# Nanobody design against a DUF2488 family protein

The target was a DUF2488 family protein from Aphanocapsa feldmannii, possibly a single domain of it, and the binder was a 117-residue nanobody (VHH).

Target sequence: MGIYHFVAASERFLCEEEPLEELLRERTRNYAEHDKAIDFWLVRQPAFLESGAIGPEVDSVPRPAAALISTDRKFITFMKLRLEFVLRGCFEAPSDTIADALASIGN

Starting nanobody: QVQLQESGGGLVQAGGSLRLSCAASGSLDSFRLLGWYRQAPGKQRELVAVINDEETGYADSVKGRFTISRDNAKNTVYLQMDSLRPEDTAVYYCNAKDRVRLDVEYWGQGTQVTVSS

The predicted pose of the binder on its target:
Amino acid sequence: MGIYHFVAASERFLCEEEPLEELLRERTRNYAEHDKAIDFWLVRQPAFLESGAIGPEVDSVPRPAAALISTDRKFITFMKLRLEFVLRGCFEAPSDTIADALASIGN
Amino acid sequence: QVQLQESGGGLVQAGGSLRLSCAASGSLDSFRLLGWYRQAPGKQRELVAVINDEETGYADSVKGRFTISRDNAKNTVYLQMDSLRPEDTAVYYCNAKDRVRLDVEYWGQGTQVTVSS
Repeated sequence: MGIYHFVAASERFLCEEEPLEELLRERTRNYAEHDKAIDFWLVRQPAFLESGAIGPEVDSVPRPAAALISTDRKFITFMKLRLEFVLRGCFEAPSDTIADALASIGN
Repeated sequence: QVQLQESGGGLVQAGGSLRLSCAASGSLDSFRLLGWYRQAPGKQRELVAVINDEETGYADSVKGRFTISRDNAKNTVYLQMDSLRPEDTAVYYCNAKDRVRLDVEYWGQGTQVTVSS
């Protein structure tokens, strides 16, 4: 059980238009150098957005959506400030409404 | 037209400290987001630190070592850089995003920071 923070937007914005791939690759490299377990994930069509647990503001996120999810709140704050116009939030998982924080509903 | 002018760069030994300043030609309240970017030779410009009215954010590579702050009375944004490393060597740029015109942003000319081992 844990608290997951996220930013969410359209899949196109997060996965294609923003240069997040390089940023996440460098973060992964930094984690490996410091022997730190990965605590961030870019999830396409994340199931938690459809759970009802976040609230009605998820309707403003165009579908198909994506989310950058992390247990590191400060990382998500940095990403929210960098990206600006993305939905920011958090949720607890596993829970009655969200069985898997990282589940995708895509394909 | 807003102008941003960085200062405070220079040569410093590893482990040392520098404070960068970014003086704006107008009130900082006219911006929704202020930040510091850096660009090392042959690399892409990367975001280092950001500040808005309520929160600050830092890239992993500088978290715990760098601190962004602002002084509204002086229309100035600062980057306090501690525990400097050779990989921090870069040109540092100030960036400000207009509060009202969401597609408008301003850049300074940059200040060189060189960290010797």

The site centred on a target helix carrying T77, F78, L81 and R82, followed by the loop residues E84 and F85 and the strand residue R88. Target R27, K36 and D72 also bordered it. Nanobody residues are numbered sequentially, not by an antibody scheme.

All structures and binding outcomes here were computed, not measured. Each design was built on the best one so far, called the baseline, and compared with it.

## 1. E55T

In the nanobody's CDR2, E55 rested against target T77 and formed a salt bridge with target R88. E55T reduced predicted target engagement relative to the baseline. The variant had no reliable docked position, and the change was dropped. Threonine is short and neutral, so losing the link to R88 was a likely cause.

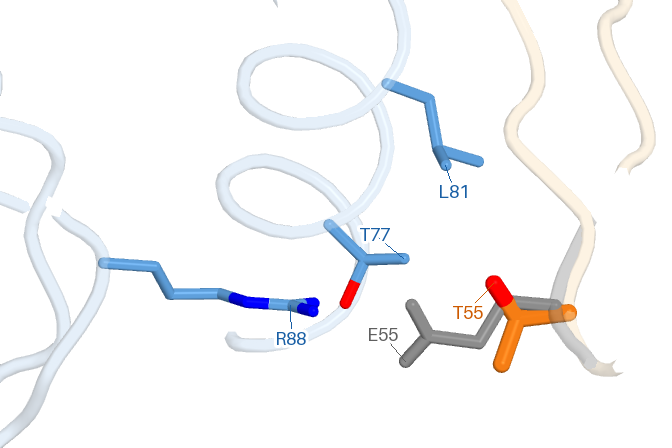
E55T overlaid on the baseline pose near target T77, L81 and R88, with the old side chain gray, the new one orange and target residues blue. The close-ups each come from a single predicted structure, whose polar contacts are dashed; some don't hold up in repeat predictions, and the text doesn't count them.

## 2. R32H+G57V

Nanobody R32 in CDR1 formed a salt bridge with target E84, while G57 in CDR2 only grazed target F78 and L81. After R32H+G57V, the target was predicted to be bound worse than by the baseline. No trustworthy complex emerged, and neither change was kept. Histidine is mostly uncharged and valine adds bulk, so either could have contributed.

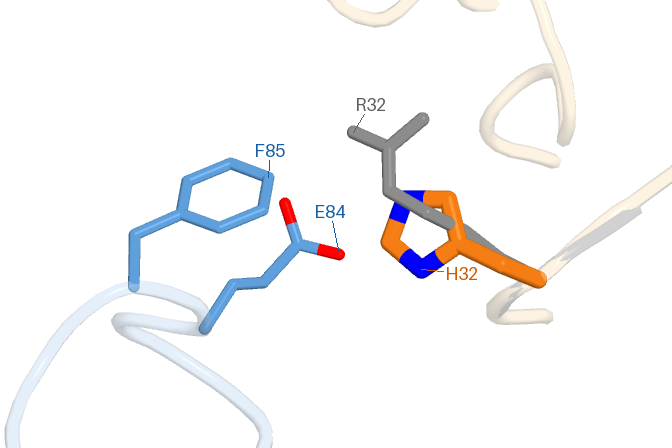
R32H overlaid on the baseline pose beside target E84 and F85.

## 3. N52D+G57A

Nanobody N52 in CDR2 lay against target L81, which G57 also brushed along with F78. With N52D+G57A, the complex showed severely impaired predicted binding. Its geometry was uncertain, and the baseline stood. A charge beside a hydrophobic leucine may have been costly, as may a methyl group at position 57, but the effects could not be separated.

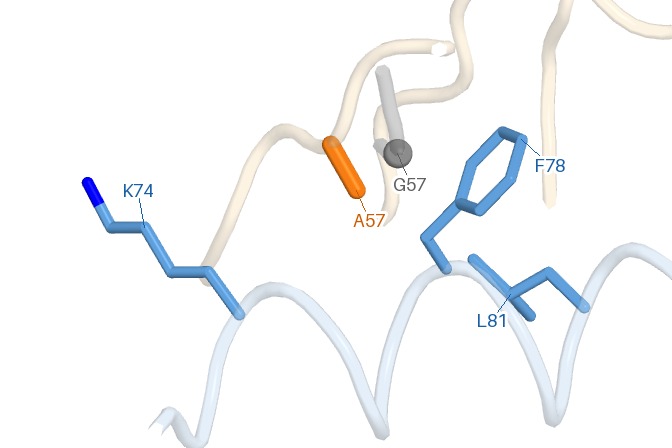
G57A beside target K74, F78 and L81.

## 4. G57E

This design changed only nanobody G57, at the edge of target F78 and L81. The computed verdict on G57E was strongly detrimental. The model could not place the variant with confidence, and it was discarded. Glycine may have been needed for its small size or for the backbone angles it allows.

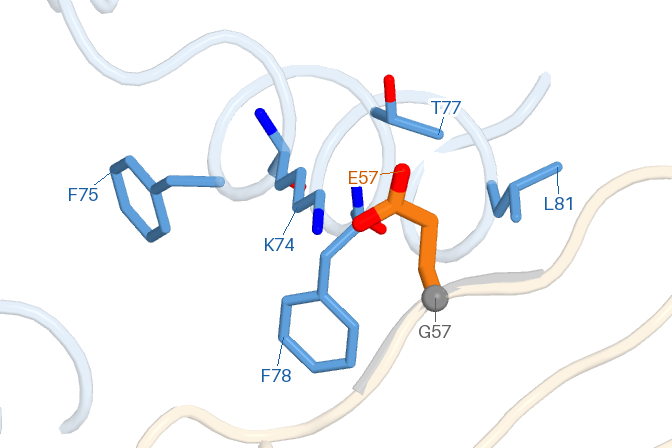
G57E overlaid on the baseline pose near target K74, T77, F78 and L81.

## 5. R32W

R32W put a large aromatic ring in place of the nanobody arginine paired with target E84. The variant was predicted to bind far more loosely than the baseline. It had no dependable binding geometry and was set aside. Tryptophan cannot form a salt bridge, and its bulk apparently offered nothing in return.

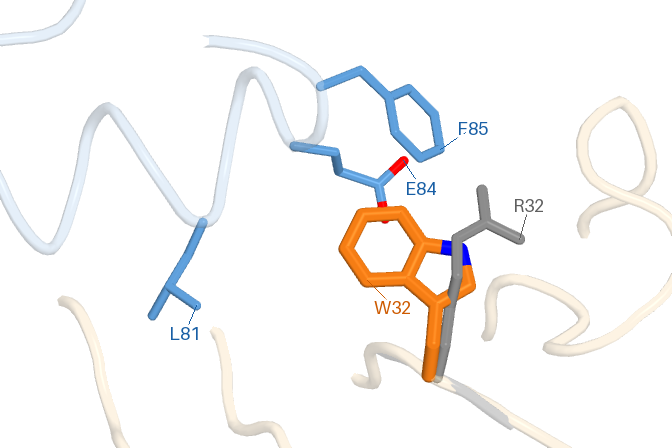
R32W overlaid on the baseline pose near target L81, E84 and F85.

## 6. L33F+E55K

Nanobody L33 in CDR1 sat against target L81 and E84, and E55 contacted target T77 and R88. Under L33F+E55K, the modelled interface became much weaker. The docking was unresolved, and both changes were dropped. Lysine would put a positive charge opposite R88, a plausible penalty, although the larger ring at position 33 could also have mattered.

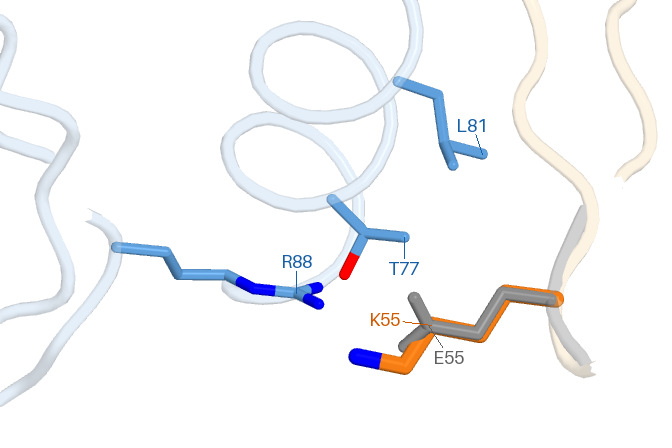
E55K overlaid on the baseline pose near target T77, L81 and R88.

## 7. G57F

G57F introduced an aromatic side chain where the nanobody glycine had skimmed target F78 and L81. Predicted engagement fell far below the baseline. No convincing arrangement was found, and glycine stayed. Although those neighbours are hydrophobic, the position probably could not accommodate a ring without disturbing CDR2.

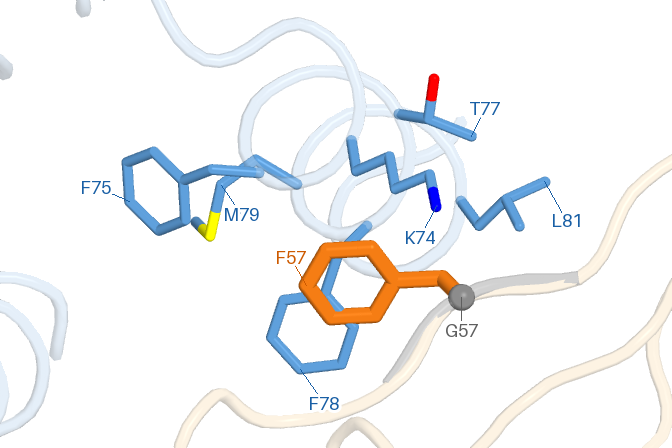
G57F overlaid on the baseline pose near target F75, T77, F78 and L81.

## 8. Y58T

Nanobody Y58 in CDR2 made only marginal contact with target F78. After Y58T, the target was predicted to be bound far better, and this design became the baseline. T58 touched F78 just as lightly, so the contacts did not explain the gain. Removing the ring may have let CDR2 settle more favorably.

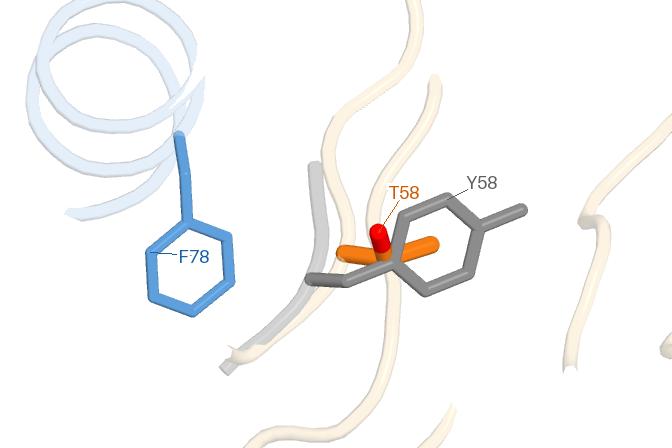
Y58T beside target F78.

## 9. T56S+T58D

In CDR2, nanobody T56 brushed target T77 and L81, and T58 brushed target F78. With T56S+T58D, the complex showed improved predicted binding, and both changes were carried forward. S56 and D58 remained peripheral. Elsewhere, nanobody E55 gained contact with target L81, while framework K63 lost its salt bridge with target D72. A small repositioning may have helped, but neither change could be credited alone.

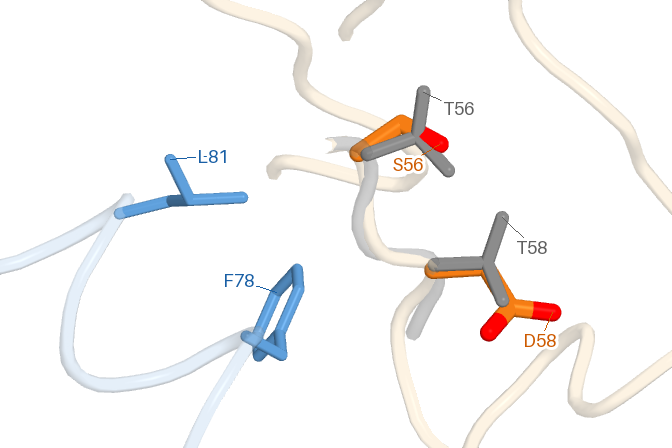
T56S+T58D near target F78 and L81.

## 10. E55Q

Nanobody E55 now lay against target T77 and L81 and still paired with R88. E55Q was computed to be strongly detrimental. The variant lacked a well-defined pose and was not kept. Glutamine preserves nearly the same shape without the charge, which pointed to the carboxylate as the important feature and fitted the threonine and lysine results.

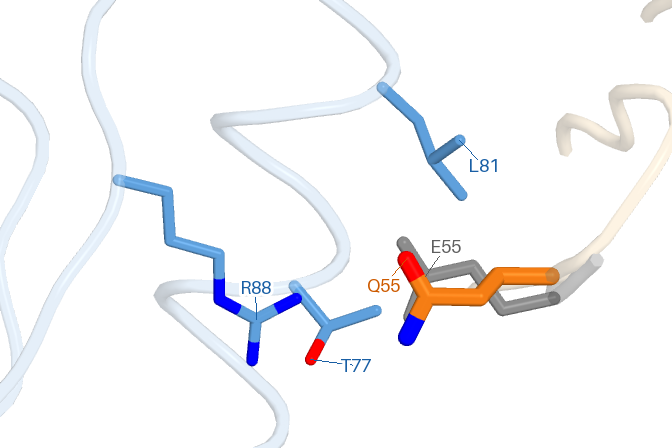
E55Q near target T77, L81 and R88.

## 11. L33R

In the baseline, nanobody L33 leaned on target E84. L33R was predicted to bind more tightly, and it became the new baseline. R33 kept the E84 contact and added hydrogen bonds to the backbone of target L81 and R82. Arginine's long, donor-rich side chain probably suited the exposed carbonyls at the end of the helix, which leucine cannot hydrogen-bond with.

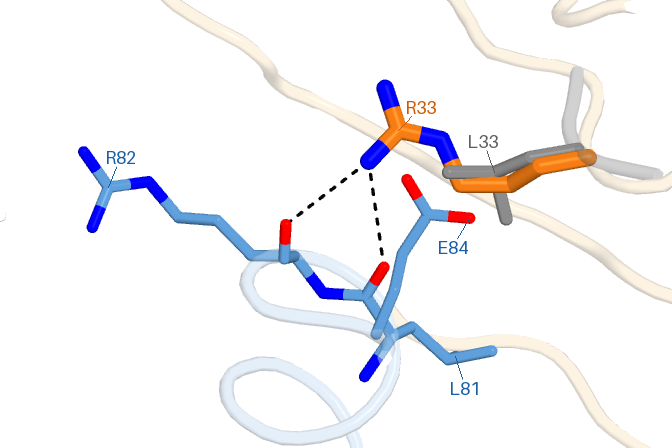
L33R near target L81, R82 and E84.

## 12. D58L

Nanobody D58 was at the fringe of target F78. Under D58L, the modelled interface became neither clearly stronger nor weaker, so aspartate stayed. L58 also made little contact with F78. Nanobody K97 in CDR3 gained packing against target E84, and K63 traded a like-charge neighbour, target K36, for another, R27. Position 58 seemed too peripheral for hydrophobicity to help.

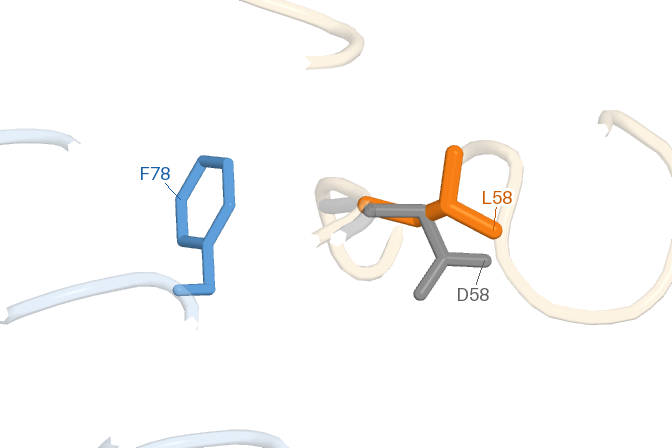
D58L beside target F78.

## 13. R32K+L102I

Nanobody R32 paired with target E84 and also lay against F85, as did L102 in CDR3. R32K+L102I reduced predicted engagement, and neither change was retained. K32 kept the salt bridge but lost F85, and I102 had no consistent target contact. Nanobody K97 gained packing against E84. Uncovering F85 was the likely cost, though both changes were implicated.

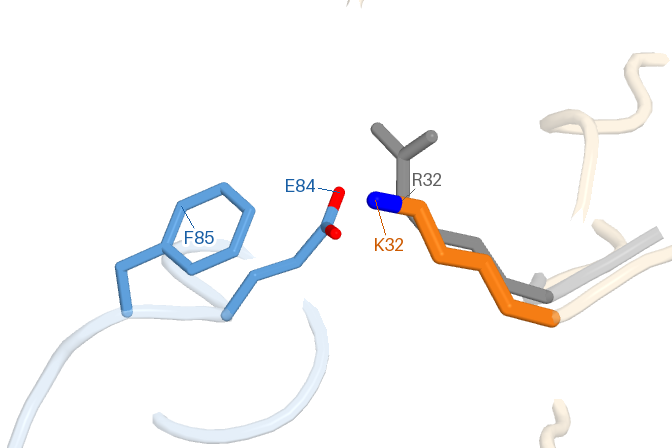
R32K beside target E84 and F85.

## 14. G57D

Nanobody G57 still made only glancing contact with target F78 and L81. After G57D, the target was predicted to be bound worse, and the baseline held. D57 pressed against target K74, T77 and F78, forming a salt bridge with K74 and a hydrogen bond to the F78 backbone. However, nanobody E55 lost contact with T77, and framework D60 came near the like-charged target D72. The new contacts apparently did not repay the disturbance of replacing glycine.

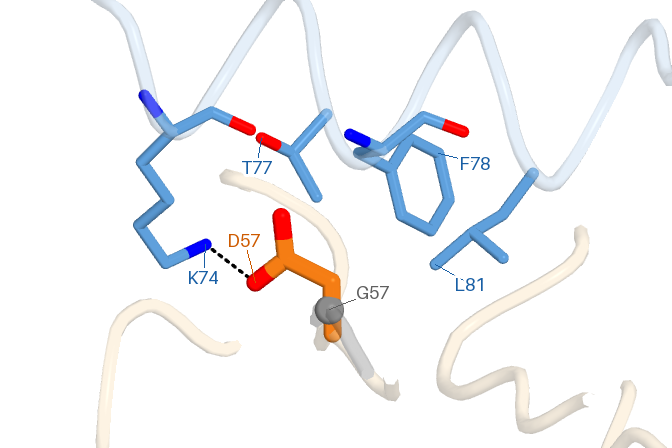
G57D near target K74, T77, F78 and L81.

## 15. D58M

D58M placed a flexible, nonpolar side chain where the nanobody aspartate had grazed target F78. The complex showed essentially unchanged predicted binding, and the change was not adopted. M58 stayed marginal to F78, and nanobody K63 again shifted from target K36 toward R27. As with leucine, this suggested that the charge at position 58 mattered little.

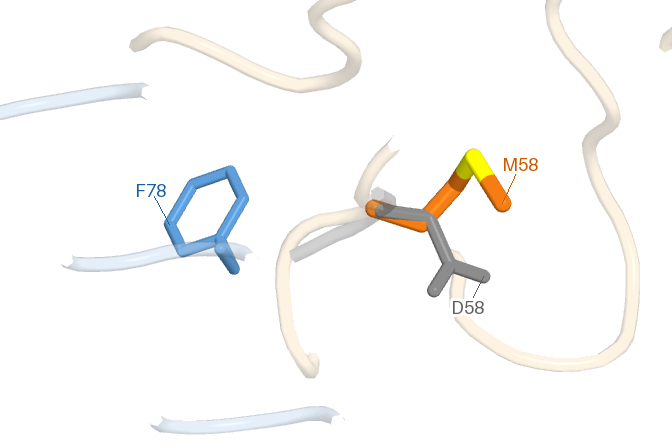
D58M beside target F78.

## 16. R33S+G57S

Nanobody R33 hydrogen-bonded to the backbone of target L81 and R82 and contacted E84, while G57 skirted F78 and L81. The computed verdict on R33S+G57S was strongly detrimental, and the baseline remained. S33 lost the hydrogen bonds and scarcely reached E84, while S57 settled against target T77 and F78. Losing arginine's reach and losing glycine could both have hurt.

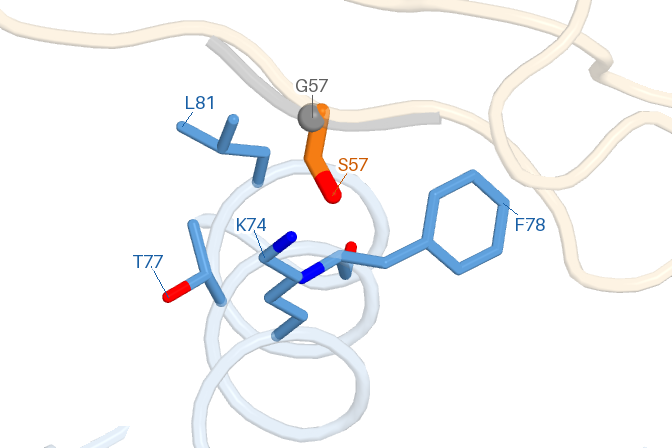
G57S near target K74, T77, F78 and L81.

## The best design

Design 11 was the best overall, carrying L33R+T56S+Y58D relative to the start. It was predicted to bind far better than the starting nanobody, with a confidently modelled interface.

Final nanobody: QVQLQESGGGLVQAGGSLRLSCAASGSLDSFRRLGWYRQAPGKQRELVAVINDEESGDADSVKGRFTISRDNAKNTVYLQMDSLRPEDTAVYYCNAKDRVRLDVEYWGQGTQVTVSS

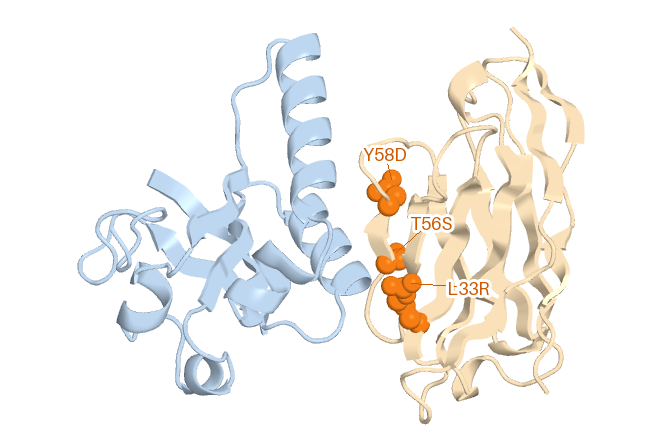
The whole final complex, with the target pale blue, the nanobody pale orange and side chains that differ from the start as orange spheres.

## What the predictions favored for this target

The predictions favored a hydrophobic centre ringed by complementary charges. Nanobody L47, V50, N52 and A59 covered the helix face formed by target F78, L81 and R82. Around it, nanobody R32 and K97 paired with target E84, E55 with R88, and D60 with R27, while R32 and L102 covered target F85. Of these, L47, V50, A59, D60 and K97 were never varied.

On the nanobody, the preferred side chains were glutamate at 55, arginine at 32 for both charge and packing, and arginine at 33 to reach the target backbone. Position 58 did much better with threonine than tyrosine, and aspartate, leucine and methionine were about equivalent to one another there.

The changes to avoid were removing the charge at 55, putting a ring at 32, and replacing G57. Every design that replaced this glycine had weaker predicted binding, even when the new side chain added contacts.